Student: How can an antibody grip a site that mixes aromatic, charged and polar side chains across helices and strands? The target is a winged helix-turn-helix domain-containing protein from Guyparkeria.

Target sequence: MQGPETRRQHSTAQAQGRSAEAQRARVLAHLRQHHRLTTIEARERLNVLHPAGRVFELRARGHRIETLWRTERDAAGNPHHVAEYVLMPGVAEVSQ

Starting Fv, numbered sequentially along each chain: VH: QVQLQESGPGLVAPSQSLSITCTVSGFSLTSYQVNWVRQPPGKGLEWLGMIMYEGDTAYNSALKSRLSISKDNSKSQVFLKMNSLHTDDTARYYCARWDSGYFNYWGQGTTLTVSS VL: DIVLTQSPASLSASVGETVTITCRASGNIFYELAWYQQKQGKSPQLLVYYAIKLADGVPSRFSGSGSGTQYSLKINSLQPDDFGSYYCQHSFGPPSTFGGGTKLEIK

The two are predicted to dock like this:
């Protein structure tokens, strides 16, 4: 099947072939550029299925990343509570 | 210095409504999110809900129909309201500041007794 | 909703022993777990956050570990001041929930 849904589901399968290091790099690059990343954005835009685990690893590497809960609305207008990761100024530079 | 302090009525009759105020200092309610947690006597901690810095709320699914959380940023106050009280609502009620998913700062709590 | 199951519900141990308290989540919470200590008549106090990080002022004899759905709090060289109740809590998404608690009695 070659429809749009197949293409979106293929991005999930592609995440299986990517290293944790590559996923951390995409998460950190997004945070440096946009300051904020929701769990939905991580899955849909960065192809990172488990952003909480990547954020844990980035924190262990000295990055100051805050977690907020936010309300996001889907296309039908229904509210969803999601995590949002926020990169704070003053990344710890003394660790690795 | 970060502080939170709860104040409430102490004793309320069944079927009435509860209103508890959390007064905060040392931080701004426009920058931090506050949660409500209760503990019945001799029992564990139960999360009730939160108010986010932008004013949105989330609630414990089992209690959602009876709970309302609001705030007044200029007065540094967060309010918990609970309708249709039962004796099972007897508990110590805490407010706590949410720091990236965890509660590093708690109030001392205020006891509510629901009894005739 | 994610349910946290703590075990044991109560525990007796002697000063100097090592104890481990466990917290099992009904789904993956990706290290979004904290541990709290509550002494009788007091507010809870944060011990561990992000599964493994000690809060400020917490003695190093406390440690957190785990991943996925399985997390533990370990207390080495148990001290008399360690008696009380312990709770796990997750923040992987609303609602946040607490484990049922573990009462630690020193014998």
């Amino acid at each position: 099947m070659q429809g749009p849904e197949t293409r979106r589901q293929h991005s999930t399968a592609q995440a299986q072939g990517r290293s944790a290091e590559a996923q951390r790099a995409r998460v950190l690059a997004h945070l440096r550029q946009h300051h904020r990343l929701t769990t939905i954005e991580a899955r849909e835009r960065l192809n990172v299925l488990h952003p909480a685990g990547r954020v844990f690893e980035l924190r262990a590497r000295g990055h100051r990343i805050e977690t907020l809960w936010r309300t996001e609305r889907d296309a039908a207008g229904n509210p969803h509570h999601v995590a949002e990761y926020v990169l704070m100024p003053g990344v710890a530079e003394v660790s690795q | 210095q970060v502080q939170l302090q709860e104040s409430g009525p102490g004793l309320v009759a069944p079927s009435q409504s509860l209103s508890i105020t959390c007064t905060v200092s040392g931080f701004s309610l426009t920058s931090y999110q506050v949660n409500w947690v209760r503990q019945p006597p001799g029992k564990g901690l139960e999360w009730l809900g939160m108010i986010m810095y932008e004013g949105d709320t989330a609630y414990n699914s089992a209690l959602k129909s009876r709970l309302s959380i609001s705030k007044d940023n200029s007065k540094s106050q967060v309010f918990l309201k609970m309708n249709s009280l039962h004796t099972d609502d007897t508990a110590r009620y805490y407010c706590a500041r949410w720091d990236s998913g965890y509660f590093n700062y708690w109030g001392q709590g205020t006891t509510l007794t629901v009894s005739s | 909703d994610i349910v946290l199951t703590q075990s044991p519900a109560s525990l007796s141990a002697s000063v100097g022993e090592t104890v481990t308290i466990t917290c099992r989540a009904s789904g993956n919470i990706f290290y979004e777990l904290a541990w709290y200590q509550q002494k009788q008549g007091k507010s809870p106090q944060l011990l561990v956050y992000y599964a493994i990080k000690l809060a400020d002022g917490v003695p190093s004899r406390f440690s957190g570990s785990g991943s996925g759905t399985q997390y533990s709090l370990k207390i080495n060289s148990l001290q008399p001041d360690d008696f009380g109740s312990y709770y796990c809590q997750h923040s992987f998404g609303p609602p946040s929930t607490f484990g049922g608690g573990t009462k630690l009695e020193i014998k």

Tutor: It has to cover nonpolar surface without stranding the polar groups it buries. All structures and changes in binding here are predictions, not measurements. Each variant is compared with the parent sequence, the best design so far. Residues labelled VH or VL are the antibody's; the others are the target's.

Student: What does VH S100N, in CDR-H3, do?

Tutor: Predicted binding is weaker. Neither this variant nor the starting design can be placed reliably on the target, so contacts offer no explanation.

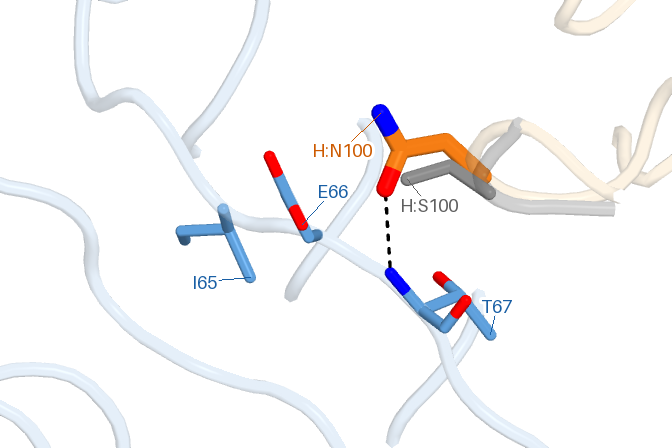
VH S100N near target I65, E66 and T67, with the old side chain gray, the new one orange and target residues blue. Throughout, dashed lines are the polar contacts of just the one model drawn; only those that persist from model to model count as bonds in the text.

Student: And VH A58V + VL G93P + VL S96N, in CDR-H2 and CDR-L3?

Tutor: It is a poorer predicted binder. Its placement stays uncertain, and the edits' effects can't be separated.

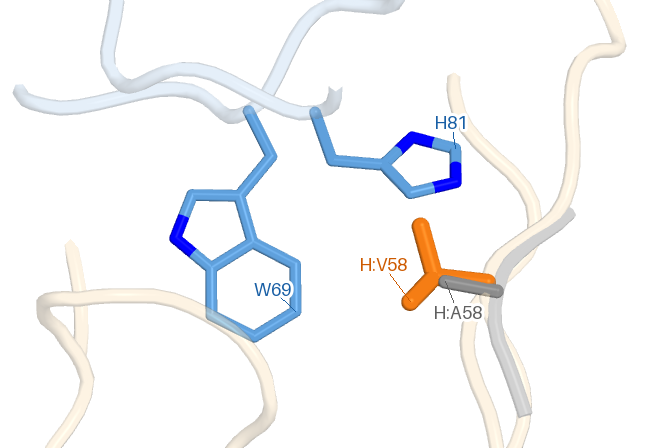
VH A58V with target W69 and H81.

Student: What about VH Y53S + VH A58M + VH G101D?

Tutor: It is predicted to bind worse. These CDR-H2 and CDR-H3 edits again yield no dependable pose to interpret.

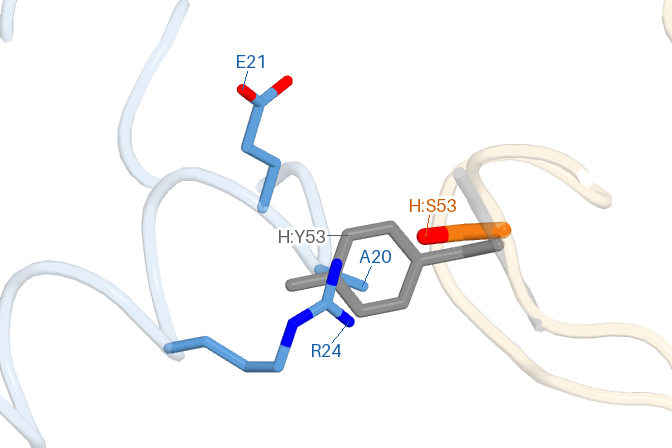
VH Y53S near target A20, E21 and R24, with the old binder laid onto the new pose.

Student: What happens with VL G93E alone?

Tutor: Predicted binding is stronger, and this becomes the parent sequence. A credible pose appears, though the glutamate only grazes W69, which hardly explains the gain. Replacing a flexible glycine may help shape CDR-L3.

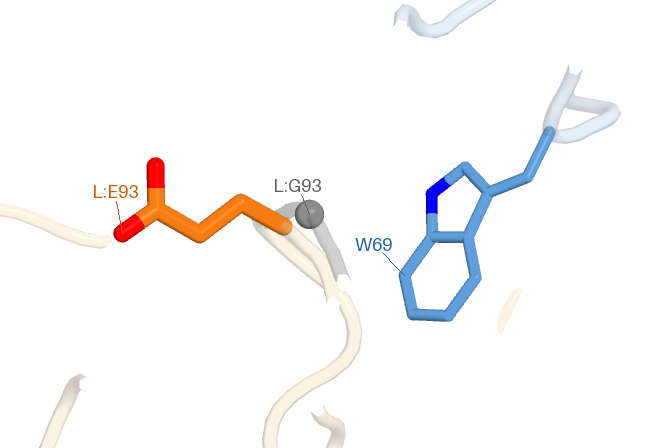
VL G93E beside target W69.

Student: How does VL Y31R + VL S91T + VL P94G fare?

Tutor: It is predicted to bind far worse, and the pose becomes unreliable. In the parent sequence, VL Y31 of CDR-L1 rests against helical F56, VL P94 lies against the strand residues W69 and H81, and VL S91 brushes W69. Removing the tyrosine and proline rings plausibly costs nonpolar contact, but no edit is isolated.

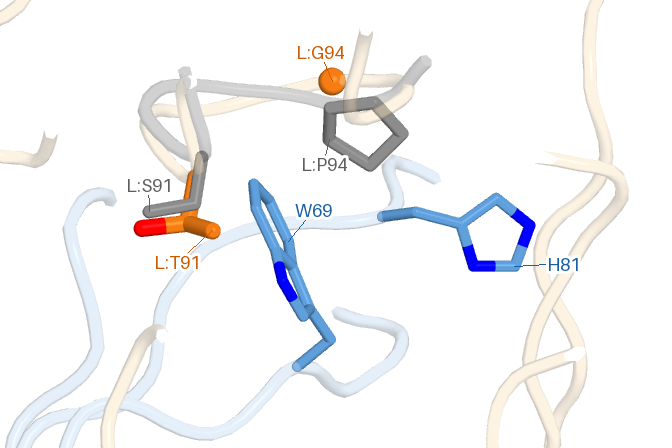
VL P94G + VL S91T with target W69 and H81.

Student: And VH S100H + VL K53D + VL S91V?

Tutor: Predicted binding is weaker. VH S100 hydrogen-bonds to R59 and the T67 backbone, whereas histidine keeps only the packing against E66. In CDR-L2, VL K53D loses a slight touch on R59, while VL V91 gains a backbone hydrogen bond to W69. A small hydroxyl may fit VH 100 best, consistent with the asparagine result.

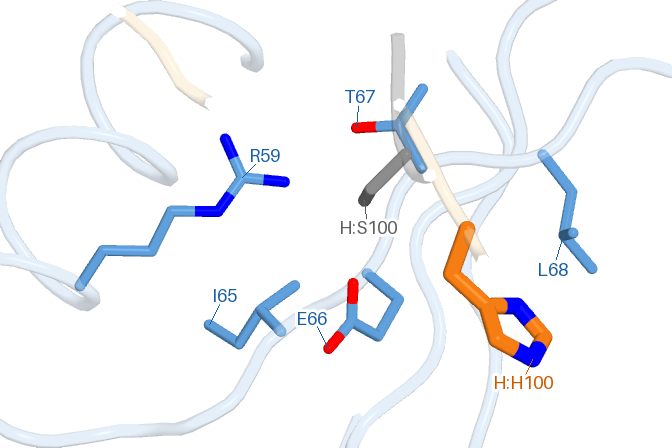
VH S100H among target R59, E66 and T67.

Student: What about VL P94M + VL S96L?

Tutor: The pair gives a better predicted binder and is carried forward. Position 94 still contacts W69 and H81, and position 96 still contacts W69. VH Q33 gains packing against that tryptophan, although VH S100 loses its bond to R59. Larger nonpolar side chains probably cover the indole more fully.

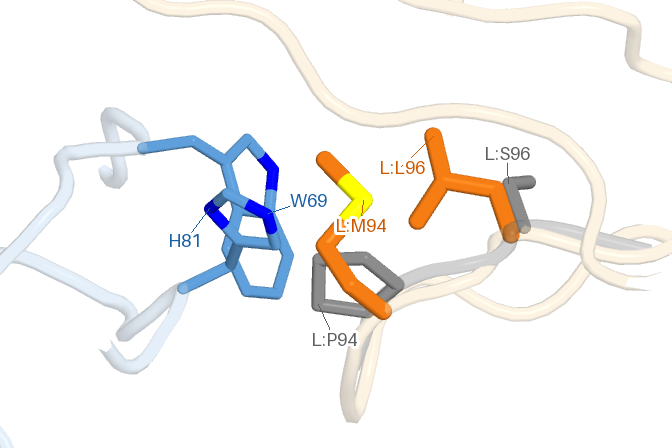
VL P94M + VL S96L with target W69 and H81.

Student: How does VH M52W + VH A58H + VL E32W do?

Tutor: Predicted binding is much weaker, with no trustworthy pose. In the parent sequence, VH M52 nestles against W69, R70 and H81, VH A58 meets H81, and VL E32 forms a salt bridge with R59. Bulky rings at all these positions may overcrowd the interface.

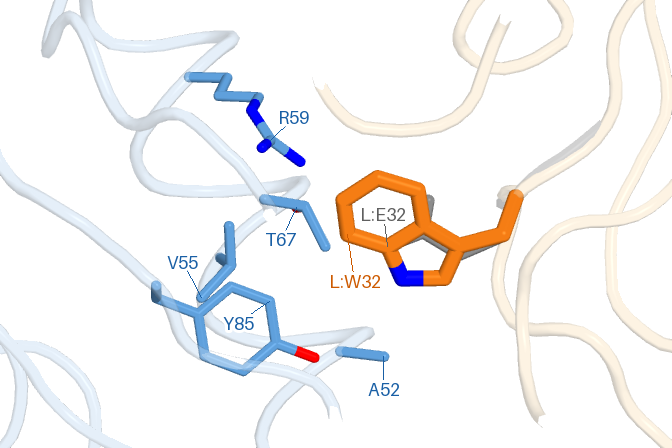
VL E32W near target A52, V55 and R59, with the variant laid onto the earlier design's pose.

Student: And VH Q33H + VH A58S + VL F30L?

Tutor: It is a far poorer predicted binder and can't be placed with confidence. VH Q33, in CDR-H1, normally hydrogen-bonds to the W69 backbone, VH A58 contacts H81, and VL F30 covers H50, A52 and G53. Histidine may miss that bond, or leucine may cover less surface than the flat ring.

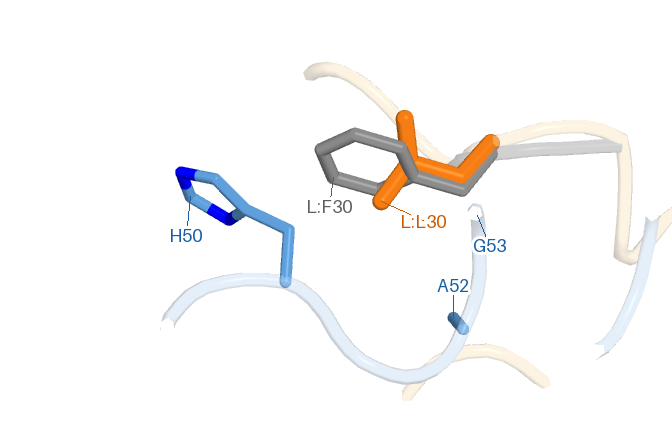
VL F30L near target H50, A52 and G53, with the variant laid onto the earlier design's pose.

Student: What does VL F30I + VL Y31N + VL S91D do?

Tutor: This variant is predicted to bind much worse, again without a reliable pose. It removes the CDR-L1 rings facing the patch from H50 to F56 and puts a charge where serine skims W69. Either could be costly.

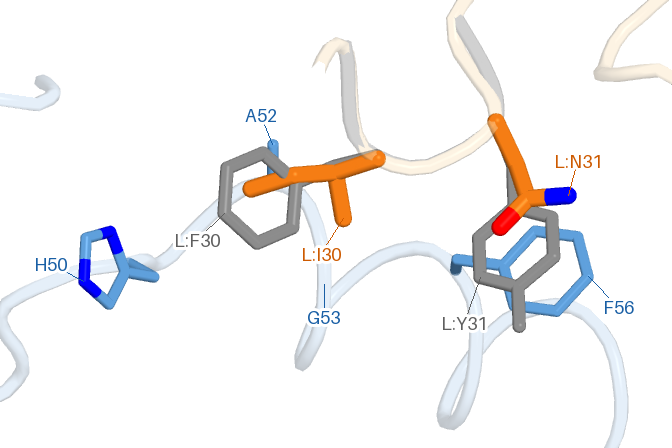
VL F30I + VL Y31N near target H50, A52, G53 and F56, with the variant laid onto the earlier design's pose.

Student: What about VH T57A + VH D99Y + VL F92L?

Tutor: Predicted binding is stronger, making this the parent sequence. VH D99 has no lasting contact, but tyrosine packs against E66 and hydrogen-bonds to it. A neutral donor plausibly suits that glutamate better than another acid, though the credit is shared. VH A57 keeps the backbone bond to H81, and VL F92L trades packing on A52 for light touches on A52 and W69. Elsewhere, VH E54 gains a bond to the T71 backbone, while VH Y53 loses one to R36.

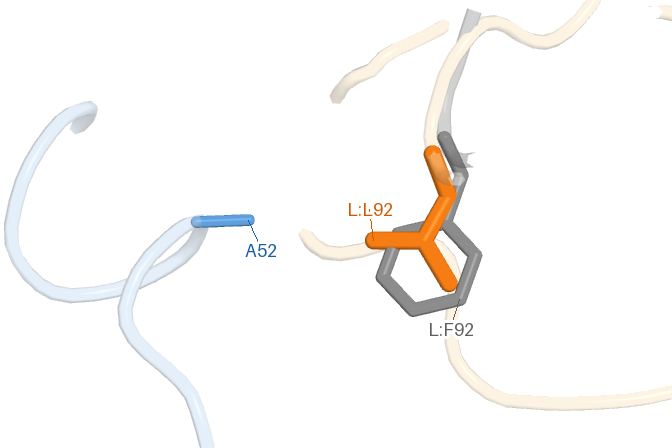
VL F92L beside target A52.

Student: And VH Y53D + VH A57S + VL Y31I?

Tutor: Predicted binding is far weaker, and the pose is in doubt. The edits remove the tyrosines lying against L68 and F56, which may be the cost. Position 57 bonds to H81 through its backbone, so serine's role is unclear.

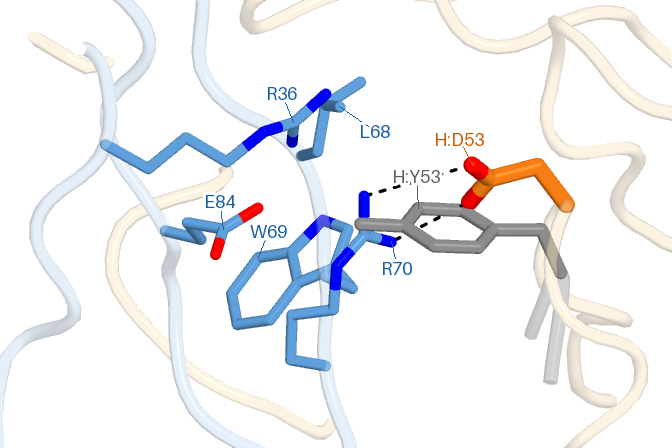
VH Y53D near target R36, L68 and R70.

Student: How does VL Y31H + VL E32Q + VL Y50Q fare?

Tutor: It is predicted to bind better and becomes the parent sequence. Histidine keeps a ring against F56. VL Q32 gives up the salt bridge to R59, only brushing A52, F56 and R59. VL Q50 still packs against F56 and R59 but lacks tyrosine's hydrogen bond to R59, and VH A57 loses its bond to H81. These contacts don't explain the gain, but the salt bridge appears dispensable.

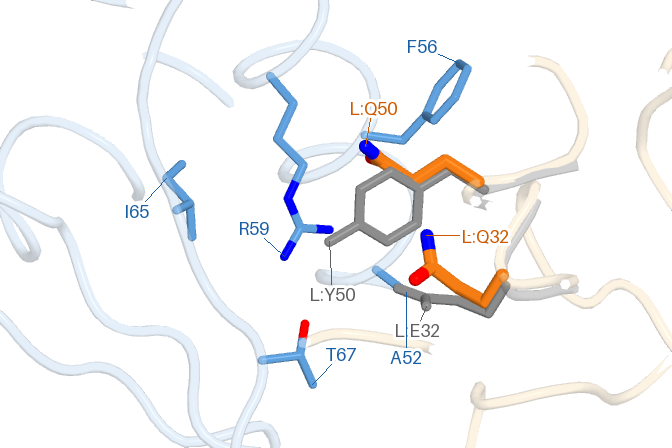
VL Y50Q + VL E32Q with target A52, F56 and R59.

Student: What does VH Y53L do alone?

Tutor: Predicted binding is about the same, so the parent sequence stays. Leucine loses tyrosine's contact with L68, and the salt bridge from VH E54 to R70 goes too. Neither seems essential here.

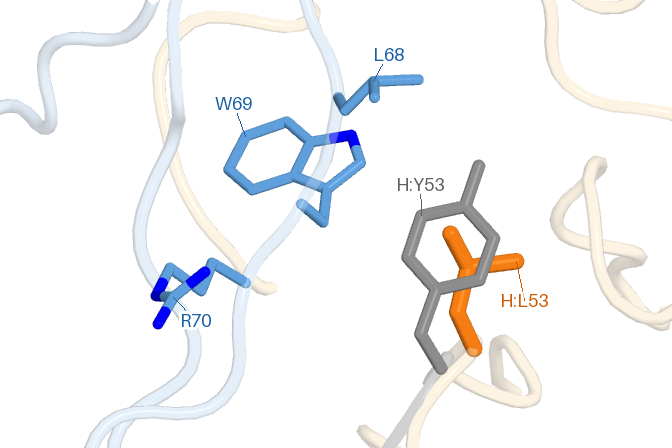
VH Y53L near target L68, W69 and R70.

Student: And VH M52F + VH W98Y + VL Q50Y?

Tutor: It is a poorer predicted binder. VH F52 keeps methionine's partners, VH Y98 keeps tryptophan's contacts with T67 and W69 while adding a hydrogen bond to W69, and VL Y50 regains its bond to R59. However, VH E54 loses its R70 salt bridge and T71 packing, and VH D56 loses its bond to H81. A rigid ring at VH 52 may disturb CDR-H2, which would also fit the tryptophan variant there.

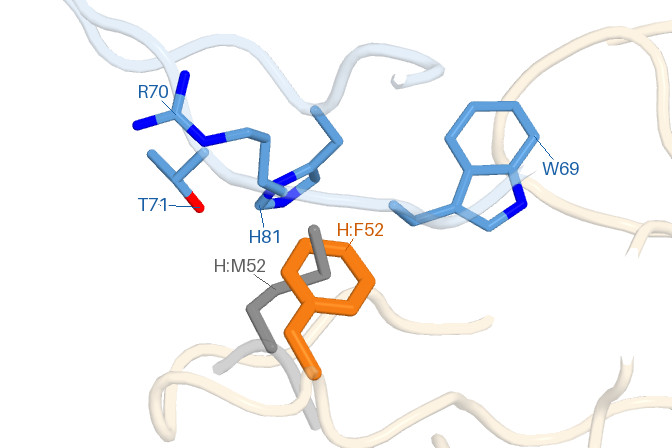
VH M52F among target W69, R70, T71 and H81.

Student: Which design is best overall?

Tutor: The one carrying VH T57A + VH D99Y + VL Y31H + VL E32Q + VL Y50Q + VL F92L + VL G93E + VL P94M + VL S96L. It is predicted to bind far better than the start, with a confidently modelled interface.

Final Fv: VH: QVQLQESGPGLVAPSQSLSITCTVSGFSLTSYQVNWVRQPPGKGLEWLGMIMYEGDAAYNSALKSRLSISKDNSKSQVFLKMNSLHTDDTARYYCARWYSGYFNYWGQGTTLTVSS VL: DIVLTQSPASLSASVGETVTITCRASGNIFHQLAWYQQKQGKSPQLLVYQAIKLADGVPSRFSGSGSGTQYSLKINSLQPDDFGSYYCQHSLEMPLTFGGGTKLEIK

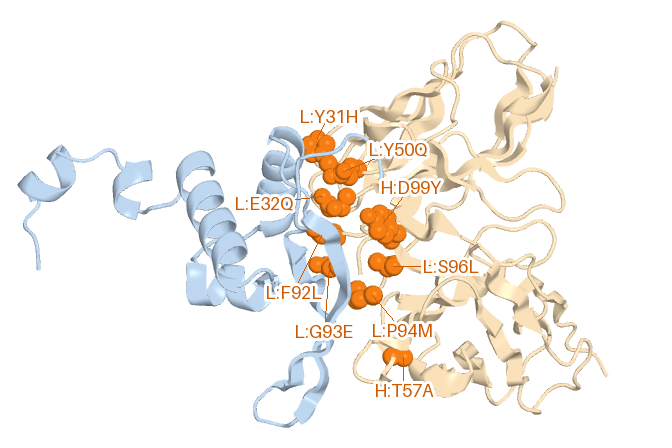
The whole final complex, with the target pale blue, the binder pale orange and side chains that differ from the start as orange spheres.

Student: So what does this target want?

Tutor: The predictions favor nonpolar cover around W69, from VH M50, VH M52, VH W98, VL M94 and VL L96, with glutamate over glycine at VL 93. Along the strands they favor hydrogen-bonding partners: VH Q33 for the W69 backbone, VH W98 and VH S100 for the T67 backbone, VH Y99 for E66, and VH E54 and VH D56 for T71 and its surroundings. On the helix, they favor rings at VL 30 and VL 31, facing A52, G53 and F56, while neutral VL Q50 suffices beside R59.

They lean against stripping those rings, enlarging VH S100, putting aromatics at VH 52, or replacing VH A58 or VL S91, though most of that evidence comes from combined edits. An extra hydrogen bond or salt bridge does not guarantee stronger predicted binding.